Student: What is the target, and where does the binder sit?

Tutor: It is a winged helix-turn-helix transcriptional regulator. The site is a largely hydrophobic, helical surface with charged edges. All structures and binding effects here are model predictions, so experiments might show otherwise.

Student: Here is the target: MTTQEVARAASVRGGQQERGERDHGEQEHGEQGHNVFAQLCPSREVFAELADKWSMLILMDLALCGPQRFSELQRGIDGVSRKMLTQSLRSLERSGLVLRTVHPETPPRVVYDLLPLGRELAALLAPIGRWTERCTGRIVAAREEFDAAHAEG

And the starting 66-residue minibinder: MSEKERLFLRMFQPLIELLGDKNFEKSFEEFAKEFGIDDPEEYAELWEIVKEARRKFREFLRRLSQ

Folding the sequences together gives this model.
Amino acid sequence: MTTQEVARAASVRGGQQERGERDHGEQEHGEQGHNVFAQLCPSREVFAELADKWSMLILMDLALCGPQRFSELQRGIDGVSRKMLTQSLRSLERSGLVLRTVHPETPPRVVYDLLPLGRELAALLAPIGRWTERCTGRIVAAREEFDAAHAEG
Amino acid sequence: MSEKERLFLRMFQPLIELLGDKNFEKSFEEFAKEFGIDDPEEYAELWEIVKEARRKFREFLRRLSQ
């Protein structure tokens, strides 16, 4: 199950990259986000790519499974179209989170893998992935129990 | 795609969007209402998980922009 495997990749031990603890600053980031100068901040570009759900699932799948070919990623991420997968991989490559390697075989073998920054990002998303997997599992189980009790009823 | 996988995708993406959300408290409440997260312990657990991820994400972005 792709979503369960994605959530489990989140438990892979990456070194935590927490430096720290800034205690106050969230409001100032928000204010910078409203100002024109916030548009010059590189973090907006990276955040926009993170908002793409396929990008996040790609990062988690690569963290779980290691290097993969395009077709393997497409099979591992239910519901992603070839077009969306292509677009998301290009964005992740452009952002330095994913490496695309072409091995000069016949036919050429193209493999995608996480770069170190991509591994760090996947690790910080892990707790959200684990919570989401647990929650969806409980919801679906409850629905199945309800449906079984009311089948043909 | 299975129902569990569809639900996972529907929940995961908005949670990730909270990492950079300027109105975290309001957006979190809207998420919780949309997906029926009304058990106080589950609500608090998710709140802390996302707040911690937000802190780490801001630190990650700061390092990336160096």
């Amino acid at each position: 199950m792709t979503t369960q495997e994605v959530a489990r990749a989140a438990s892979v031990r990456g070194g935590q990259q927490e430096r720290g603890e800034r205690d106050h600053g969230e409001q100032e980031h928000g204010e910078q986000g409203h100002n024109v100068f916030a548009q010059l901040c590189p973090s907006r570009e990276v955040f926009a790519e993170l908002a793409d759900k396929w990008s996040m699932l790609i990062l988690m799948d690569l963290a779980l499974c290691g290097p993969q070919r395009f077709s393997e990623l497409q099979r591992g991420i239910d519901g992603v179209s070839r077009k969306m997968l292509t677009q998301s991989l290009r964005s992740l490559e452009r952002s330095g989170l994913v490496l695309r390697t072409v091995h000069p075989e016949t036919p050429p073998r193209v493999v995608y893998d996480l770069l170190p920054l991509g591994r760090e990002l996947a690790a910080l998303l892990a707790p959200i992935g684990r919570w989401t997997e647990r929650c969806t599992g409980r919801i679906v189980a409850a629905r199945e129990e309800f449906d079984a009790a009311h089948a043909e009823g | 795609m299975s129902e569990k996988e569809r639900l996972f995708l529907r929940m995961f993406q908005p949670l990730i969007e909270l990492l950079g959300d300027k109105n975290f408290e309001k957006s979190f409440e809207e998420f919780a209402k949309e997906f029926g997260i009304d058990d106080p312990e589950e609500y608090a657990e998710l709140w802390e998980i996302v707040k911690e991820a937000r802190r780490k994400f801001r630190e990650f972005l700061r390092r990336l922009s160096q």

Each mutant edits the parent, the best binder so far. What do K4R, Q13H and F60W do?

Tutor: Together they are predicted to stabilize the complex, and this mutant becomes the parent. In binder helix 1, R4 adds a salt bridge to target E133, while H13 hydrogen-bonds to the target backbone at K53 instead of A51. In helix 3, the larger W60 keeps phenylalanine's contacts, reaches target L50 and L97, and bonds to the L117 backbone. Tryptophan's ring NH permits such bonding, though no edit can take sole credit.

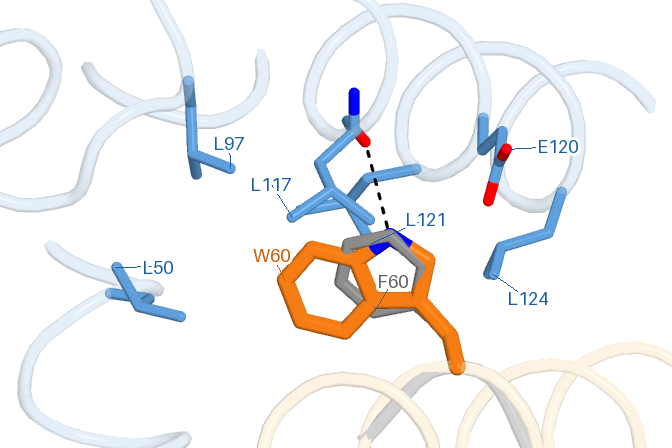
F60W near L50, L97 and L117, with the old side chain gray, the new one orange and target residues blue. Dashes in these pictures mark polar contacts in a single prediction; the text follows the consensus of the predictions, so the two can differ.

Student: What about R4Q, L9Y, E42G and I49Y?

Tutor: They are predicted to destabilize the complex. Neutral Q4 trades its salt bridge for hydrogen bonds, and G42 loses the bridge to target R138. Y9 still meets target L57, but Y49 loses target I128 as the binder shifts.

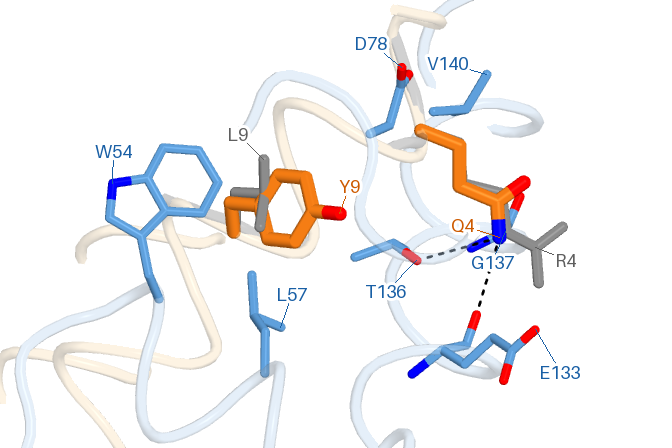
R4Q and L9Y near target L57, E133 and T136.

Student: And F12W, A44L, E45R and I49Q?

Tutor: Strong destabilization is predicted, with no reliable placement of the binder. The parent's F12 nestles against target L57, M60, I128 and G129, where tryptophan may be too bulky. Arginine at 45 could also repel target R134, the glutamate's former partner.

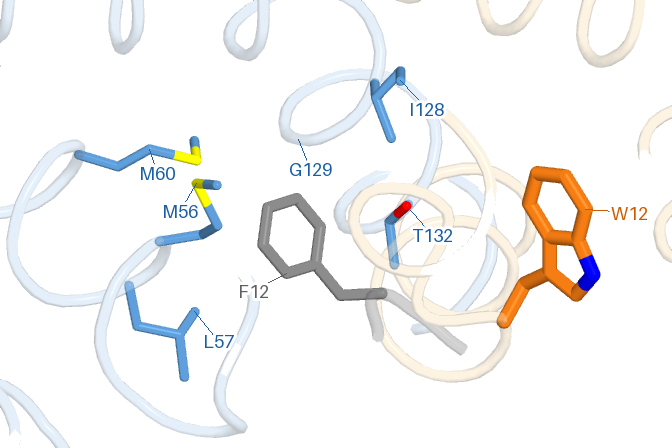
F12W overlaid on the parent's pose, near target M56, L57, M60 and I128.

Student: How do L19E, E42L and Y43L fare?

Tutor: The complex is predicted to lose stability. Charged E19 gives up leucine's contact with target F47. L42 packs against target W131 and C135 but cannot form the R138 salt bridge. Binder position 43 makes no lasting contact either way.

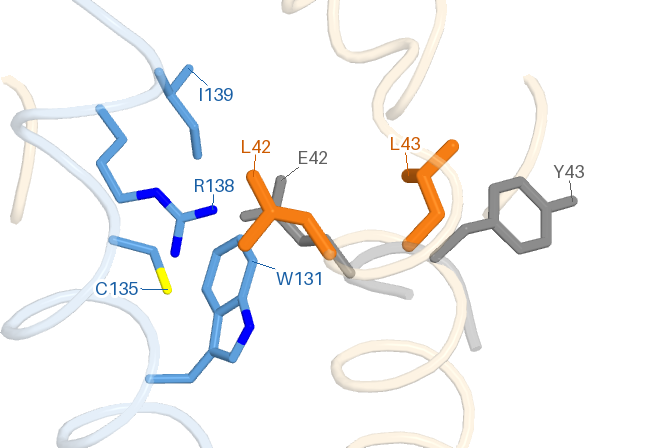
E42L and Y43L near target W131, C135 and R138.

Student: Suppose E42L comes with H13L, I37M and D39A?

Tutor: That set is also predicted to destabilize the complex. L13 loses histidine's bond to the target K53 backbone, and L42 only grazes target W131 and R138. M37 still meets W131, so the lost polar contacts are plausible causes.

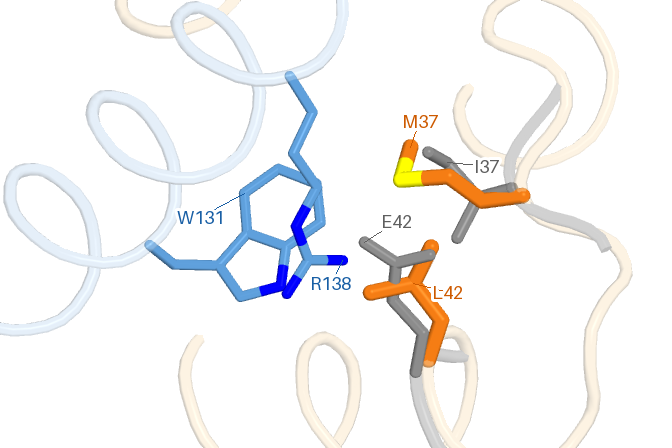
E42L and I37M beside target W131 and R138.

Student: What follows from R4Y, E5L, E25I and D38L?

Tutor: A large predicted destabilization, leaving the binding mode uncertain. Tyrosine cannot replace R4's salt bridge to target E133. Binder positions 25 and 38 have no steady partner in the parent, so making them hydrophobic may simply expose greasy surface.

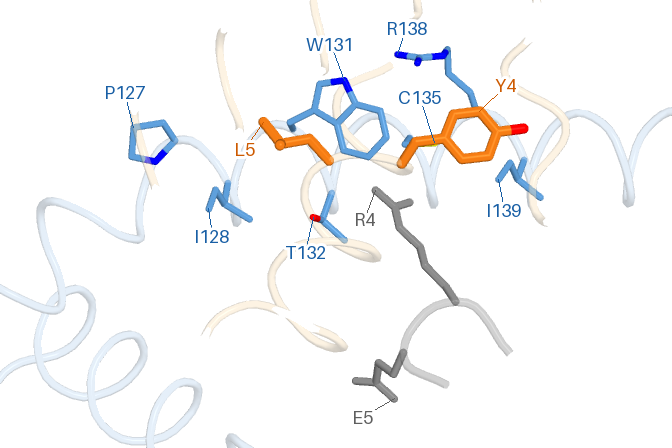
R4Y and E5L overlaid on the parent's pose, with target W131, T132 and C135.

Student: What happens with M11V, F12K, I16F and W60L?

Tutor: They are predicted to destabilize the complex severely. V11 loses target W131 and C135, and charged K12 abandons phenylalanine's hydrophobic patch. F16 loses target M56 and I128, while the smaller L60 retains only L117 and L121. Thinner packing along both helices probably explains it.

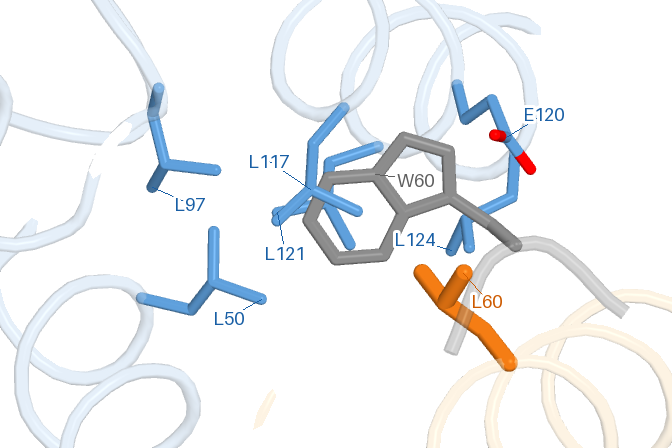
W60L among target L50, L97, L117 and L121.

Student: And R4Y with K56R and W60H?

Tutor: The predictions show a much less stable complex, in a different pose. Y4 lies against target E133 without a salt bridge, and R56 merely brushes target L124. H60 keeps target L117 and E120 but loses the other leucines, suggesting that a small polar ring fills this pocket poorly.

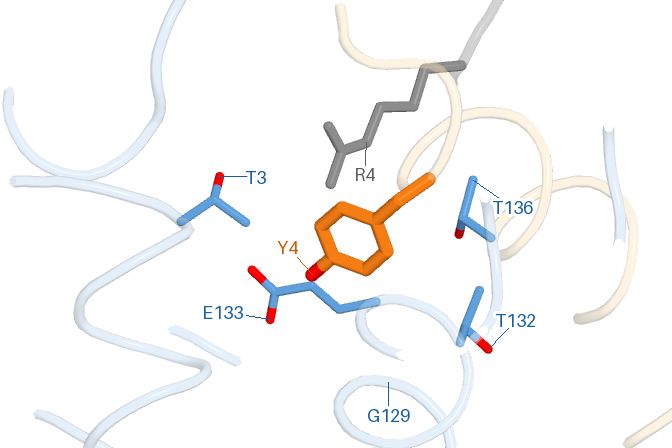
R4Y near target T3, T132, E133 and T136.

Student: How about F12Y, L19M and S65E?

Tutor: These are predicted to destabilize the complex. Y12 loses target L57, M60 and G129, perhaps because its hydroxyl suits that nonpolar patch badly. M19 moves from target F47 to L125 and I128, and binder H13 and W60 lose their bonds to the target backbone.

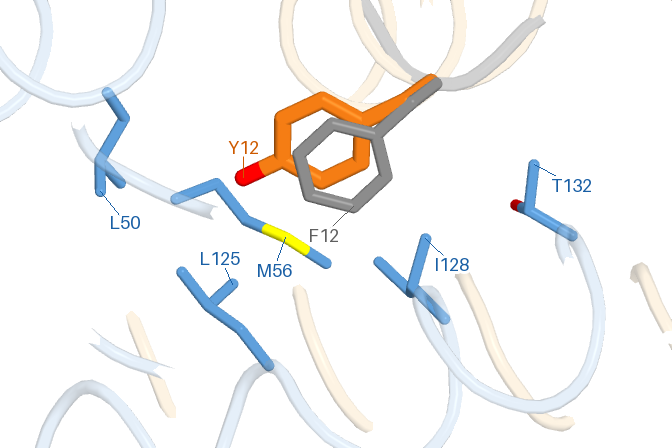
F12Y near target M56, I128 and T132.

Student: What of E3S, E42I, A53L and F57Y?

Tutor: A steep loss of stability is predicted. S3 and I42 forfeit salt bridges to target R143 and R138. Binder L53 gains target L124 and L125, while Y57 loses F47 and L124. Extra bulk at those positions may be what shifts the binder.

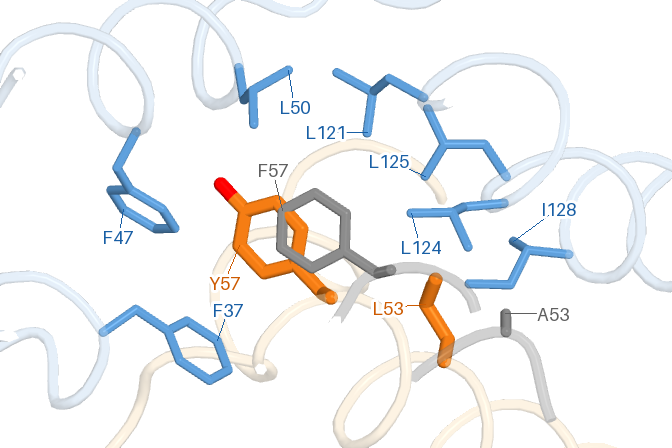
F57Y and A53L near target F47, L121, L124 and I128.

Student: And L19M, E29W, E42L and L46H?

Tutor: They are predicted to destabilize the complex greatly, and no dependable pose emerges. In the parent, binder E42 and L46 both rest on target W131. Putting polar histidine there while removing the R138 salt bridge may undermine that region.

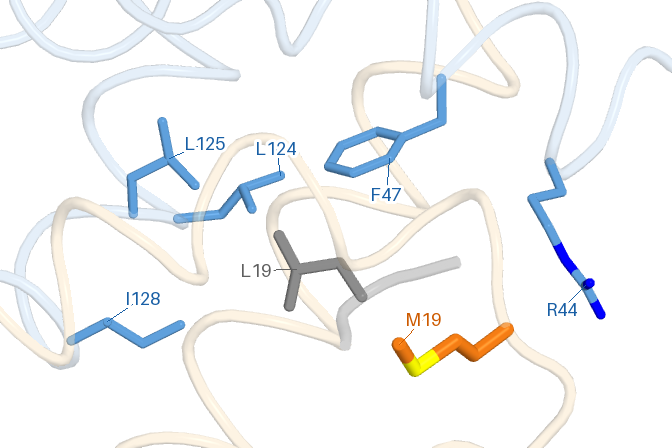
L19M overlaid on the parent's pose, near target F47, L125 and I128.

Student: What do E5T, H13S, E29R and D38T change?

Tutor: Predicted stability is essentially unchanged, so the parent stays. Binder E5 sits near the like-charged target D78, and T5 hydrogen-bonds to it instead. S13, however, loses the bond to target K53, so the effects may cancel. Positions 29 and 38 remain without steady partners.

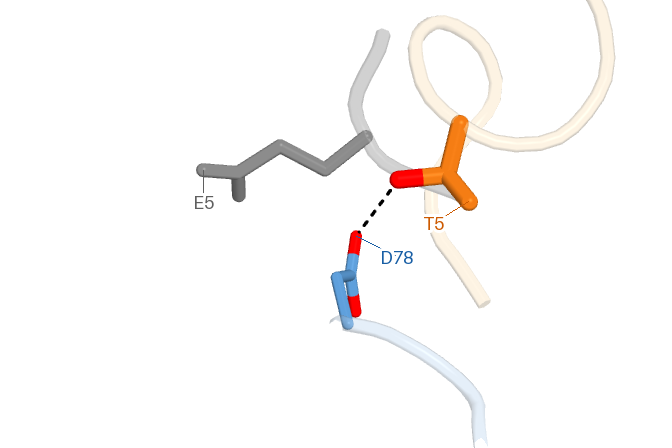
E5T beside target D78.

Student: What about F8I, E45G and F57Y?

Tutor: The prediction is strong destabilization, with no trustworthy pose. The parent's F8 covers target T132 and E133, and its F57 meets F47, L121 and L124; both edits may spoil that fit. Glycine at 45 removes the bridge to target R134 and could loosen the helix.

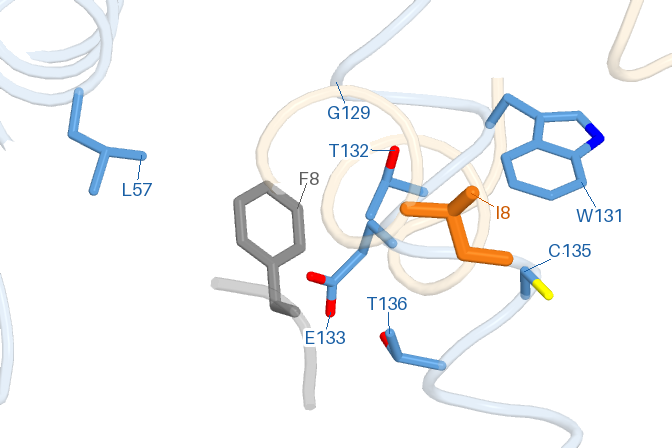
F8I overlaid on the parent's pose, near target T132 and E133.

Student: And R4L, L7A, E25Y and F57V?

Tutor: These too are predicted to destabilize the complex sharply, leaving its arrangement unclear. Leucine cannot pair with target E133's charge. Alanine and valine probably leave gaps where binder L7 meets target T136 and I139, and where F57 meets L121 and L124.

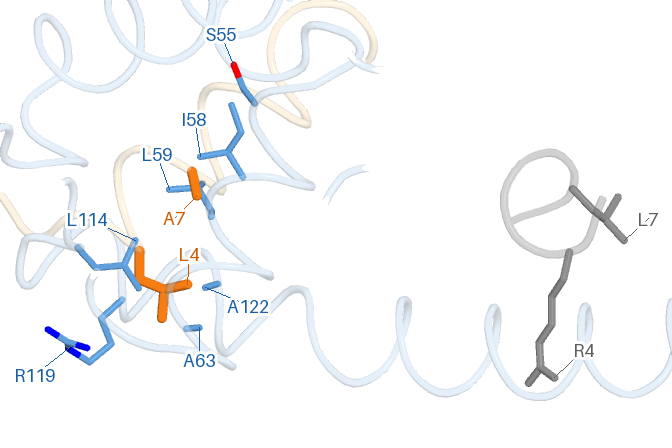
R4L and L7A overlaid on the parent's pose, with target I58, L59 and R119.

Student: How do L15M, I16L, E45W and L46M turn out?

Tutor: The complex is predicted to be far less stable, with no convincing pose. Tryptophan at 45 removes the charge facing target R134. The other edits are mild swaps around target I128 and W131, where shape may matter, but the contacts cannot settle the cause.

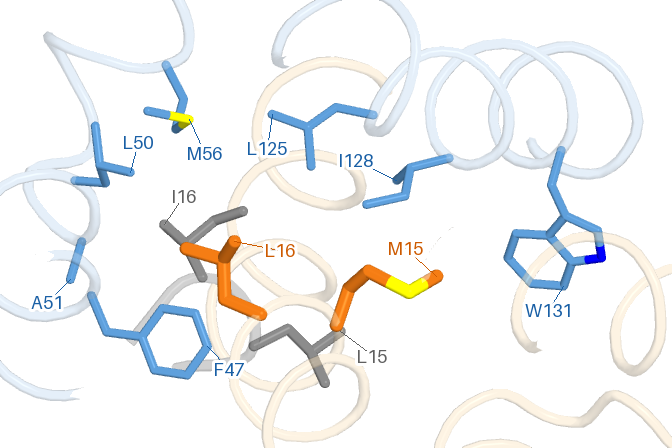
I16L and L15M near target L125, I128 and W131.

Student: What comes of F8Y, L9V, F12L and R63Y?

Tutor: They are predicted to destabilize the complex. Y8 and V9 keep their partners and gain neighbors, but L12 retains only target M60, suggesting that leucine underfills the patch. Y63 also loses arginine's salt bridge to target E120.

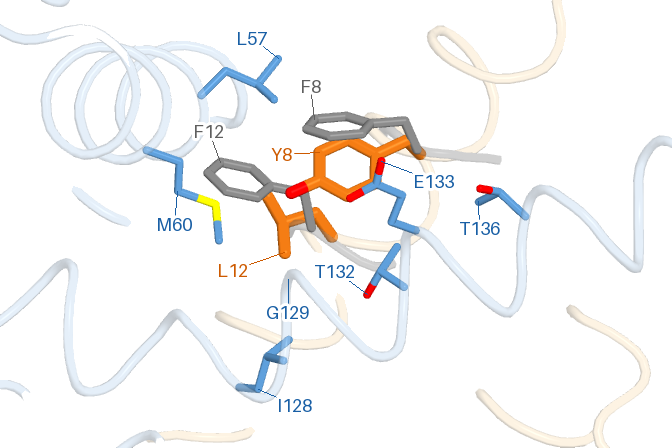
F12L and F8Y near target L57, M60, I128 and T132.

Student: And E5S, E17Q, E25D and W47Y?

Tutor: This mutant is predicted to stabilize the complex and becomes the parent. S5 replaces likely repulsion from target D78 with a hydrogen bond, and binder S2 also bonds to D78 as the pose shifts. Q17, whose amide can donate where glutamate cannot, bonds to the target L50 backbone. These gains plausibly outweigh H13's lost bond. Binder D25 and Y47 make no steady target contact.

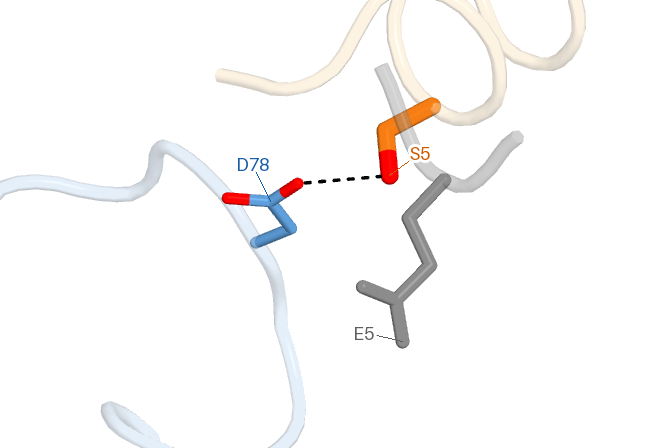
E5S beside target D78.

Student: Which design is best overall?

Tutor: That one, carrying K4R, E5S, Q13H, E17Q, E25D, W47Y and F60W. Its complex is predicted to be far more stable than the starting one, with a confidently modelled interface: MSERSRLFLRMFHPLIQLLGDKNFDKSFEEFAKEFGIDDPEEYAELYEIVKEARRKFREWLRRLSQ

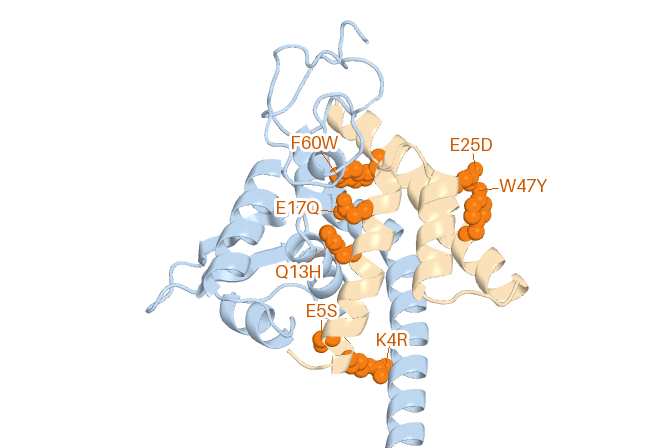
The final complex, with the target pale blue, the binder pale orange and changed side chains as orange spheres.

Student: So what does this target want from a binder?

Tutor: The predictions favor a fitted hydrophobic center: binder F12 against target L57, M60 and I128, F57 against L121 and L124, and W60 in the leucine pocket around L117. Binder F8, M11, L15, I16, L46 and I49 extend that packing.

At the edges, they favor complementary charges: binder E3, E42 and E45 facing target R143, R138 and R134, and binder R4 and R63 facing E133 and E120. A small hydroxyl side chain at binder position 5 suits target D78, and glutamine at 17 suits the L50 backbone.

Because the edits come in groups, each preference is an inference. Still, the predictions argue against replacing F12 or F57, shrinking W60, putting polar groups into the hydrophobic center, or trading edge salt bridges for hydrophobic side chains.